The target is a DUF7352 domain-containing protein from Pseudomonadota, possibly just one domain of it. Its site combines hydrophobic strand residues with loops bearing glycine, histidine and aspartate. The binder is an antibody Fv.

Target sequence: MKTIWKYTLQPDIILEMPAGAEVLSVREQGDEINMWALVDPNAEKEERRFMGFGTGHDVPSAMFKKFIGTAHLQGGSLVFHVFETYL

Starting antibody: VH: EVQLVESGGGLVQPGGSLRLSCAASGFTVSDYPMHWVRQAPGKGLEWVASINPDDGSTYYADSVKGRFTISADTSKNTAYLQMNSLRAEDTAVYYCARDLLDIKKGESYSFDYWGQGTLVTVSS VL: DIQMTQSPSSLSASVGDRVTITCRASQSIWGYLAWYQQKPGKAPKLLIYSIFILQSGVPSRFSGSRSGTDFTLTISSLQPEDFATYYCQQGTVSSYTFGQGTKVEIK

Modelled complex:
């Protein structure tokens, strides 16, 4: 049986996630940026890396595996584009 | 070539006023947020004021709020810092700085170009 | 509202050493943290912005990283030209805060 877990993100973070977890969305909640994933709680854990980048910033695009979403903090004055990256 | 040149520093008595100028070249001040940062002799960096060219919003450190005013004149491509009610603790080298990004391209809240600074001394 | 506590206040190292300087934020880590180098009598120079992005023209021996609320500047192999004072800085649309600085002296 699968469920949905929430992960609190940081600008460059390695998370332990159940293998095969499907990332669903990323969203601001208060002063945090959170990510939701569909997971099998019984699957073995693996490491996955997520990074956030500001608008107009240089980015290491060769490291990008998948775009996850864009979150807005501080009323939109602080913007992060979140990617899953290689380790 | 981007350059920032501060001027208008000098010796002033407590309670006095002074206006600093920051002449910009190589970019248009209406495209980039502009900042003033000061450094007291032998001390670290302290942010003073910022102006956002999009809407003209201004922001100040608590230590100068109500006494200092940042502004910009697009026709002269120059930013200004009007300093009133000066105190001894305002003695510092004053730098102007440009935000890294054109306001239309993004936001960085980081300063990629700095002037060489102008010294303000507040002394009796 | 973020307080930045920078450490150490000074350090002494040899050419070739790995040097690490830390800034600790008092709260939330979602912000654009920058690192600056300042040599005596000169204006500061931007090294790194947005935590880990190297400014154009800055040597690759400089890098930035983060662990929790600790932001780190690393110089992988210290060079004679790297003696300077280093500042971290974090900003929002309305407020900017510098660390108090770290003086790096070459033995």

Nothing here is measured: the structures are computed, and every statement about binding is inferred from them. Numbering is sequential along each chain. Antibody residues are marked heavy-chain or light-chain, and unmarked residues belong to the target. Each mutant is built on and compared with the reference, the best design so far, initially the starting antibody.

## Heavy-chain 101 and light-chain 49

Q: What happens with histidine in place of heavy-chain Leu101, in CDR-H3, and lysine in place of the framework's light-chain Tyr49?

A: Predicted binding is far weaker. The leucine rests against Gly56, while the tyrosine lies against His57 and hydrogen-bonds to the Asp58 backbone. The mutant has no reliable modelled placement. More polar side chains may suit this loop poorly, but neither swap can be singled out.

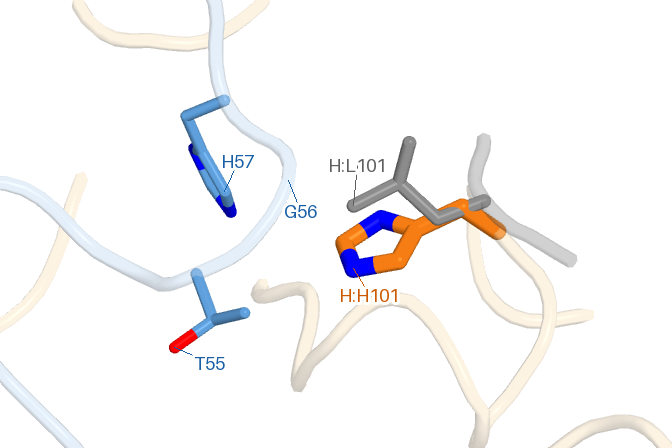
Histidine replaces heavy-chain Leu101 near Thr55, Gly56 and His57, with the old side chain gray, the new one orange and the target blue. Here and below, any dashes link polar atoms that lie close in one sampled model; the text counts only contacts that most of the models share.

## Heavy-chain 107 and light-chain 52

Q: How about valine in place of heavy-chain Glu107, in CDR-H3, with tryptophan in place of light-chain Phe52, in CDR-L2?

A: The pair is predicted to impair binding greatly. The glutamate's backbone hydrogen-bonds to His57, and the phenylalanine meets Met51 and Phe53. Valine might reshape its loop, or tryptophan overcrowd the hydrophobic patch, but the mutant's position is too uncertain to tell.

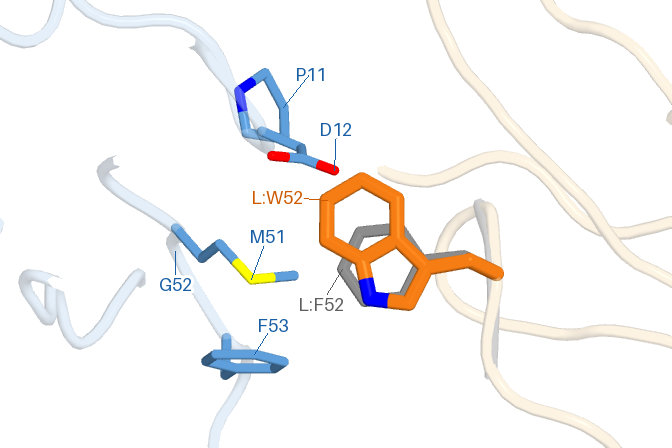
Tryptophan replaces light-chain Phe52 near Pro11, Met51 and Phe53, with the mutant overlaid on the earlier design's pose.

## Light-chain 92

Q: What does asparagine in place of light-chain Thr92, in CDR-L3, do?

A: Predicted binding is about the same. Threonine leans on Gln74, whereas asparagine hydrogen-bonds to it. The new bond may merely repay the cost of displacing water.

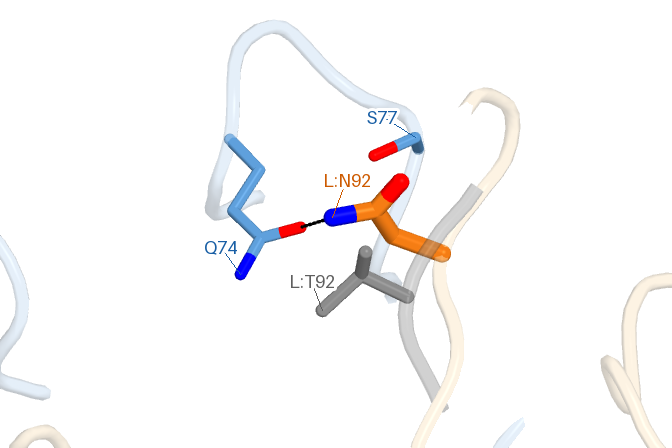
Asparagine replaces light-chain Thr92 near Gln74 and Ser77.

## Light-chain 31

Q: How does glutamate fare in place of light-chain Gly31, in CDR-L1?

A: The predicted effect is strongly negative. Glycine only grazes Leu78 and Phe80, and the mutant finds no dependable placement. There may be little room beside these hydrophobic residues, or the loop may need glycine's flexibility.

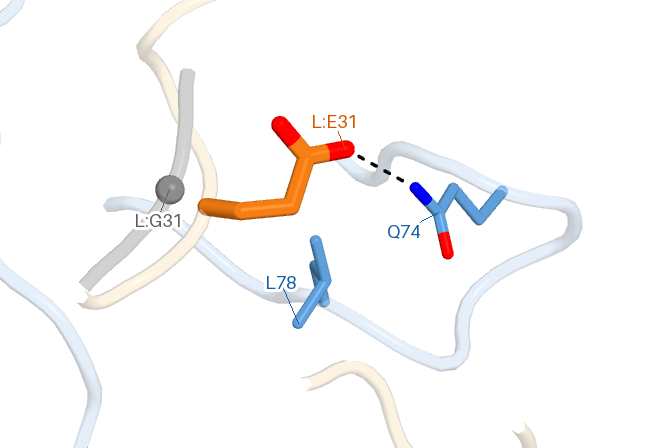
Glutamate replaces light-chain Gly31 near Gln74 and Leu78.

## Light-chain 92 again

Q: What about glutamate in place of light-chain Thr92?

A: This mutant is predicted to bind more weakly. Threonine touches Gln74, but with glutamate the complex cannot be modelled reliably. Since asparagine is tolerated, the extra length or charge is the likely problem.

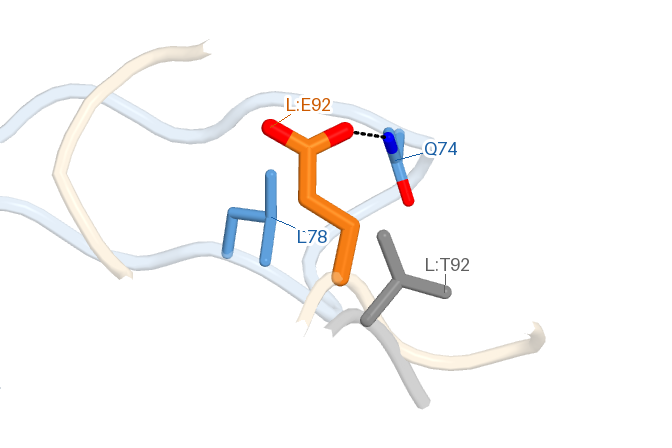
Glutamate replaces light-chain Thr92 near Gln74 and Leu78.

## Light-chain 50

Q: What follows from asparagine in place of light-chain Ser50, in CDR-L2?

A: The predicted effect is neutral. Both residues hydrogen-bond to His57, and asparagine also presses against it. Heavy-chain Glu107 gains a backbone-to-backbone bond with Thr55. Either small polar residue seems adequate.

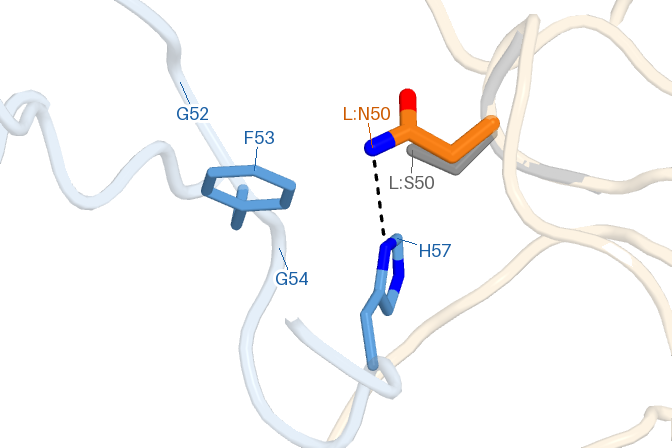
Asparagine replaces light-chain Ser50 near Phe53, Gly54 and His57.

## Light-chain 29 and 51

Q: What happens with methionine in place of light-chain Ile29, in CDR-L1, and tryptophan in place of light-chain Ile51, in CDR-L2?

A: Predicted binding is far stronger, and this mutant becomes the reference. Light-chain position 29 only brushes Pro11 before and after. At light-chain position 51, isoleucine's contact with Pro11 gives way to tryptophan's with Asp12 and Met51. Heavy-chain Glu107 also gains a hydrogen bond to the Val79 backbone, and light-chain Phe52 reaches Pro60. The broad indole ring plausibly covers more surface, though neither swap is tested alone.

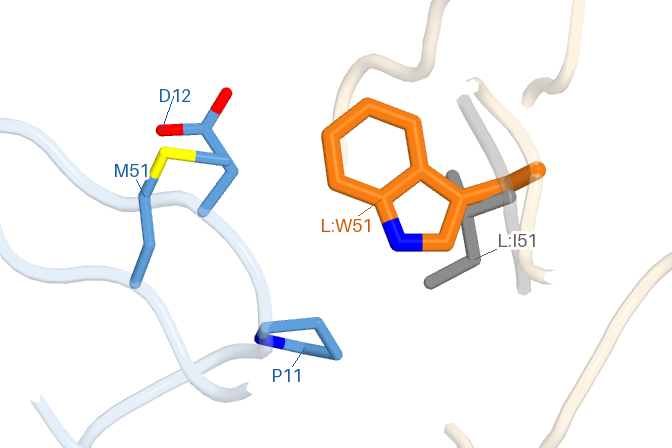
Tryptophan replaces light-chain Ile51 near Pro11, Asp12 and Met51.

## Heavy-chain 33

Q: What does tyrosine in place of heavy-chain Pro33, in CDR-H1, do?

A: It is predicted to improve binding and is carried forward. Neither residue makes steady contact with the target. Heavy-chain Tyr109 gains contact with Ser77, while light-chain Trp30 loses its hydrogen bond to the Leu9 backbone and light-chain Phe52 leaves Pro60. These contacts do not explain the gain, which may be indirect.

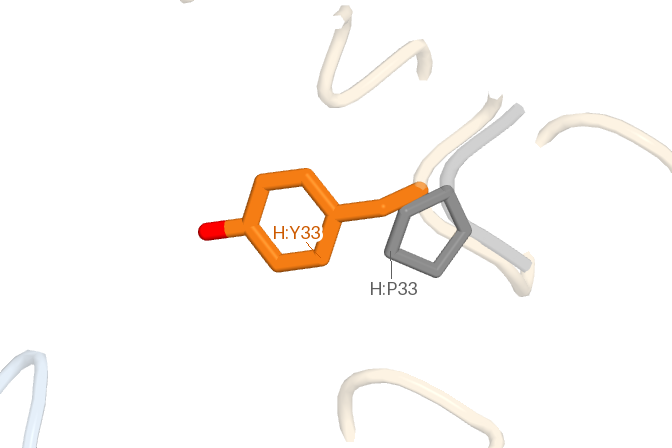
Tyrosine replaces heavy-chain Pro33, with no target residue close enough to draw.

## Light-chain 92 in the current reference

Q: How does asparagine in place of light-chain Thr92 fare now?

A: Again, predicted binding is essentially unchanged. Asparagine touches Gln74 as threonine does, this time without a hydrogen bond. Light-chain Phe52 regains Pro60, and light-chain Tyr32 loses its bond to the Val79 backbone. Threonine stays.

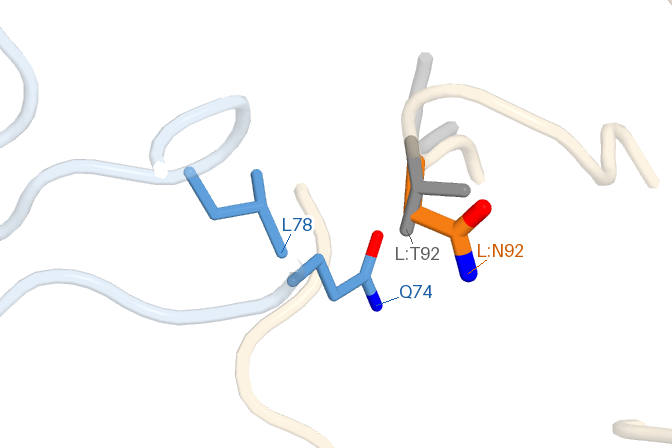
Asparagine replaces light-chain Thr92 near Gln74 and Leu78.

## Heavy-chain 101 and light-chain 49 again

Q: What about isoleucine in place of heavy-chain Leu101, with leucine in place of light-chain Tyr49?

A: The predicted effect is negative. Isoleucine keeps the Gly56 contact and adds His57. Leucine still meets His57 but lacks the tyrosine's bond to the Asp58 backbone, and light-chain Ile53 slips off His57. The lost bond could matter, though the two swaps cannot be separated.

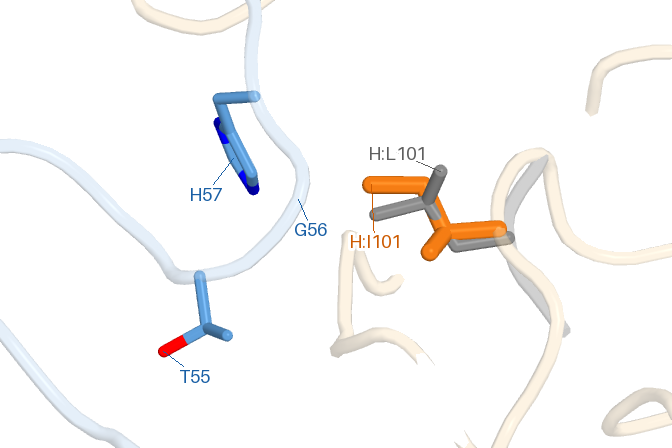
Isoleucine replaces heavy-chain Leu101 near Thr55, Gly56 and His57.

## Light-chain 32 and 93

Q: What comes of phenylalanine in place of light-chain Tyr32, in CDR-L1, and glutamine in place of light-chain Val93, in CDR-L3?

A: The mutant is predicted to bind more tightly and becomes the reference. Phenylalanine keeps the ring's contacts with Gly54, His57, Leu78 and Phe80, giving up the bond to the Val79 backbone. Glutamine touches Ser77 as valine does, and heavy-chain Glu107 now nestles against Val79. The hydroxyl appears dispensable in this largely nonpolar spot, and glutamine may suit a polar neighbour, but the credit belongs to the pair.

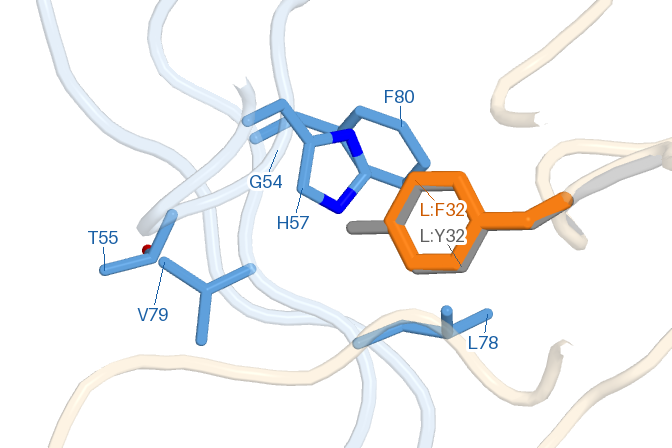
Phenylalanine replaces light-chain Tyr32 near Gly54, His57, Leu78, Val79 and Phe80.

## Light-chain 31 and 53

Q: What happens with tyrosine in place of both light-chain Gly31 and, in CDR-L2, light-chain Ile53?

A: Predicted binding is much weaker. Where glycine skims Leu78, tyrosine lies against Leu78 and Gln74 and hydrogen-bonds to the latter. The other tyrosine trades isoleucine's contacts with His57 and Asp58 for Phe53 and a bond to the Asp58 backbone. Meanwhile light-chain Tyr49 loses both His57 and its own bond to that backbone. The added bulk may displace better interactions than it creates.

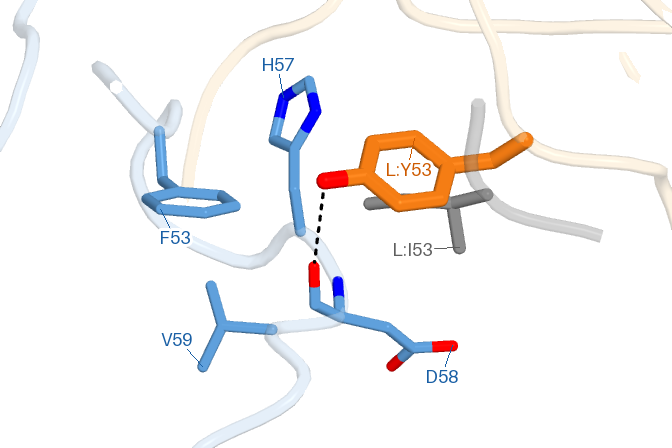
Tyrosine replaces light-chain Ile53 near Phe53, His57, Asp58 and Val59.

## Heavy-chain 101 and 109

Q: How do alanine in place of heavy-chain Leu101 and glutamate in place of heavy-chain Tyr109, both in CDR-H3, fare?

A: Together they are predicted to impair binding severely. Alanine loses the Gly56 contact. Glutamate hydrogen-bonds to His57 but abandons the tyrosine's contacts with Ser77 and Leu78, including a bond to the Ser77 backbone. Heavy-chain Glu107 shifts to Thr55, dropping its bonds to His57 and Val79. Removing two large side chains probably unseats the loop.

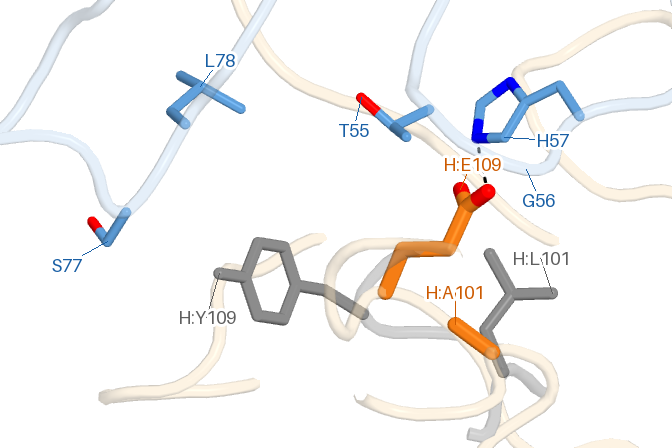
Alanine and glutamate replace heavy-chain Leu101 and Tyr109 near Gly56, His57, Ser77 and Leu78.

## Light-chain 29

Q: What does leucine in place of light-chain Met29 do?

A: Predicted binding holds roughly steady, so methionine stays. Both residues make only glancing contact with Pro11. Light-chain Phe52 exchanges Met51, Val59 and Met63 for Pro60 without evident cost. Either hydrophobic side chain seems to serve.

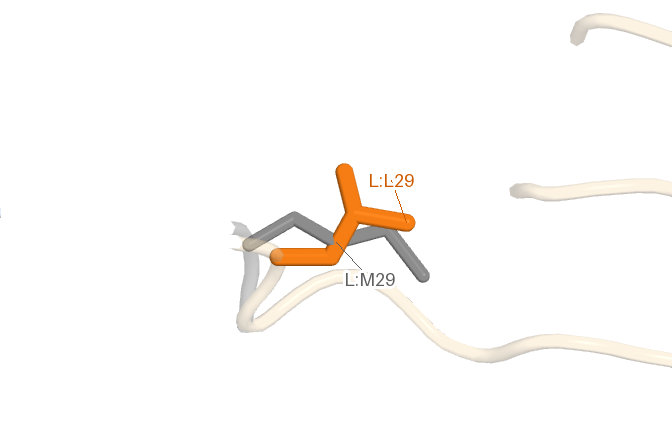
Leucine replaces light-chain Met29, with no target residue near enough to show.

## Light-chain 32

Q: What about methionine in place of light-chain Phe32?

A: This swap is predicted to impair binding. Methionine keeps His57, Leu78 and Phe80 but loses Gly54, and light-chain Phe52 leaves Met51, Val59 and Met63. A flat ring probably fits against the glycine better than a flexible chain does.

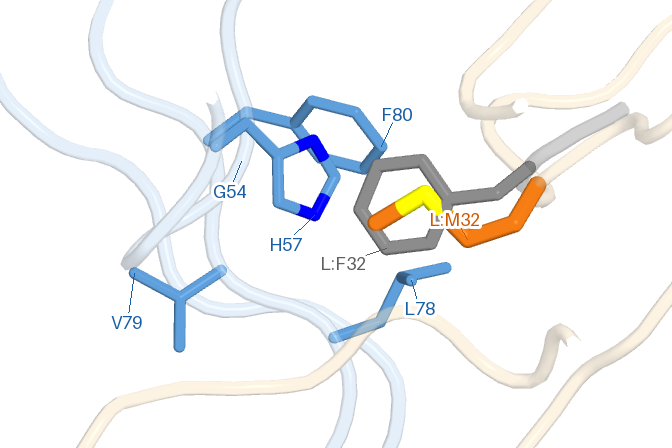
Methionine replaces light-chain Phe32 near Gly54, His57, Leu78 and Phe80.

## Heavy-chain 101 and light-chain 32

Q: What if threonine in place of heavy-chain Leu101 accompanies methionine in place of light-chain Phe32?

A: The mutant is predicted to bind far more weakly. Methionine again misses Gly54, and threonine only skims Thr55, Gly56 and His57, where leucine sits against Gly56. The drop exceeds that for methionine alone, suggesting that the shorter, polar threonine adds its own cost.

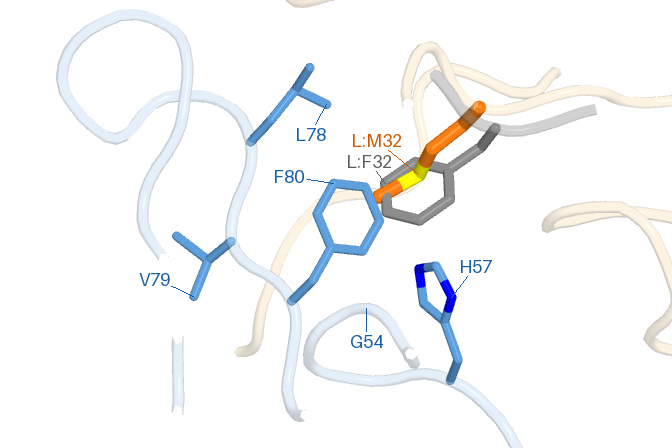
Methionine replaces light-chain Phe32 in the double mutant, near Gly54, His57, Leu78 and Phe80.

## Light-chain 93

Q: What follows from tyrosine in place of light-chain Gln93?

A: The predicted effect is negative. Tyrosine keeps Ser77 and adds Gln74, but light-chain Thr92 loses Gln74, and heavy-chain Glu107 loses both its contact and its hydrogen bond with Val79. The ring may crowd its neighbours.

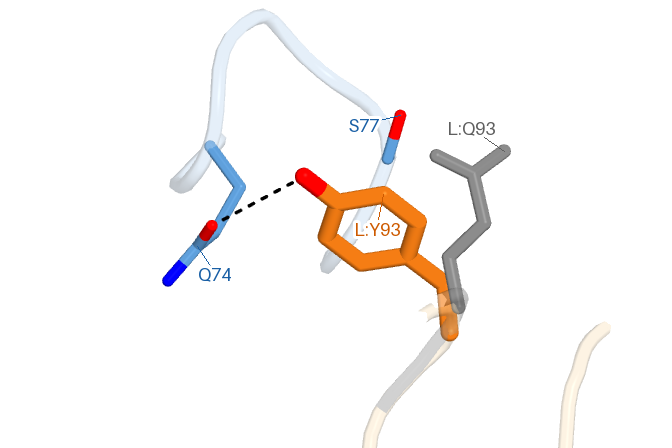
Tyrosine replaces light-chain Gln93 near Gln74 and Ser77.

## The resulting design

The best design carries heavy-chain Tyr33 and light-chain Met29, Phe32, Trp51 and Gln93. It is predicted to bind far more tightly than the starting antibody, with a confidently modelled interface.

Its sequence: VH: EVQLVESGGGLVQPGGSLRLSCAASGFTVSDYYMHWVRQAPGKGLEWVASINPDDGSTYYADSVKGRFTISADTSKNTAYLQMNSLRAEDTAVYYCARDLLDIKKGESYSFDYWGQGTLVTVSS VL: DIQMTQSPSSLSASVGDRVTITCRASQSMWGFLAWYQQKPGKAPKLLIYSWFILQSGVPSRFSGSRSGTDFTLTISSLQPEDFATYYCQQGTQSSYTFGQGTKVEIK

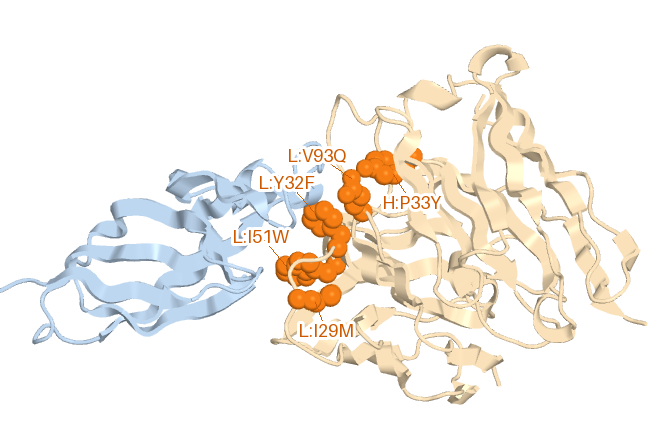
The whole complex shows the target in pale blue, the binder in pale orange and the side chains changed from the start as orange spheres.

## What this target wants

The predictions favor aromatic side chains over the hydrophobic surface. Light-chain Trp30, never varied, spans Leu9, Gln10, Pro11, Ile33, Leu73 and Phe80. Light-chain Phe32 covers Gly54, His57, Leu78 and Phe80, while light-chain Trp51 and Phe52 flank Met51. Heavy-chain Tyr33 helps without steady contact.

Around Gly56, His57 and Asp58, the predictions favor keeping heavy-chain Leu101 and Glu107, light-chain Tyr49 and Ile53, and a small hydrogen-bonding residue at light-chain 50. Heavy-chain Tyr109 holds Ser77 and Leu78. Most evidence for keeping these comes from paired swaps. Near Gln74 and Ser77, modest uncharged residues suit light-chain 92 and 93.

The predictions argue against enlarging light-chain Gly31, shrinking heavy-chain Leu101, removing the ring at light-chain 32, or putting glutamate at light-chain 92 or tyrosine at light-chain 93. A new contact is little help when it displaces an established one.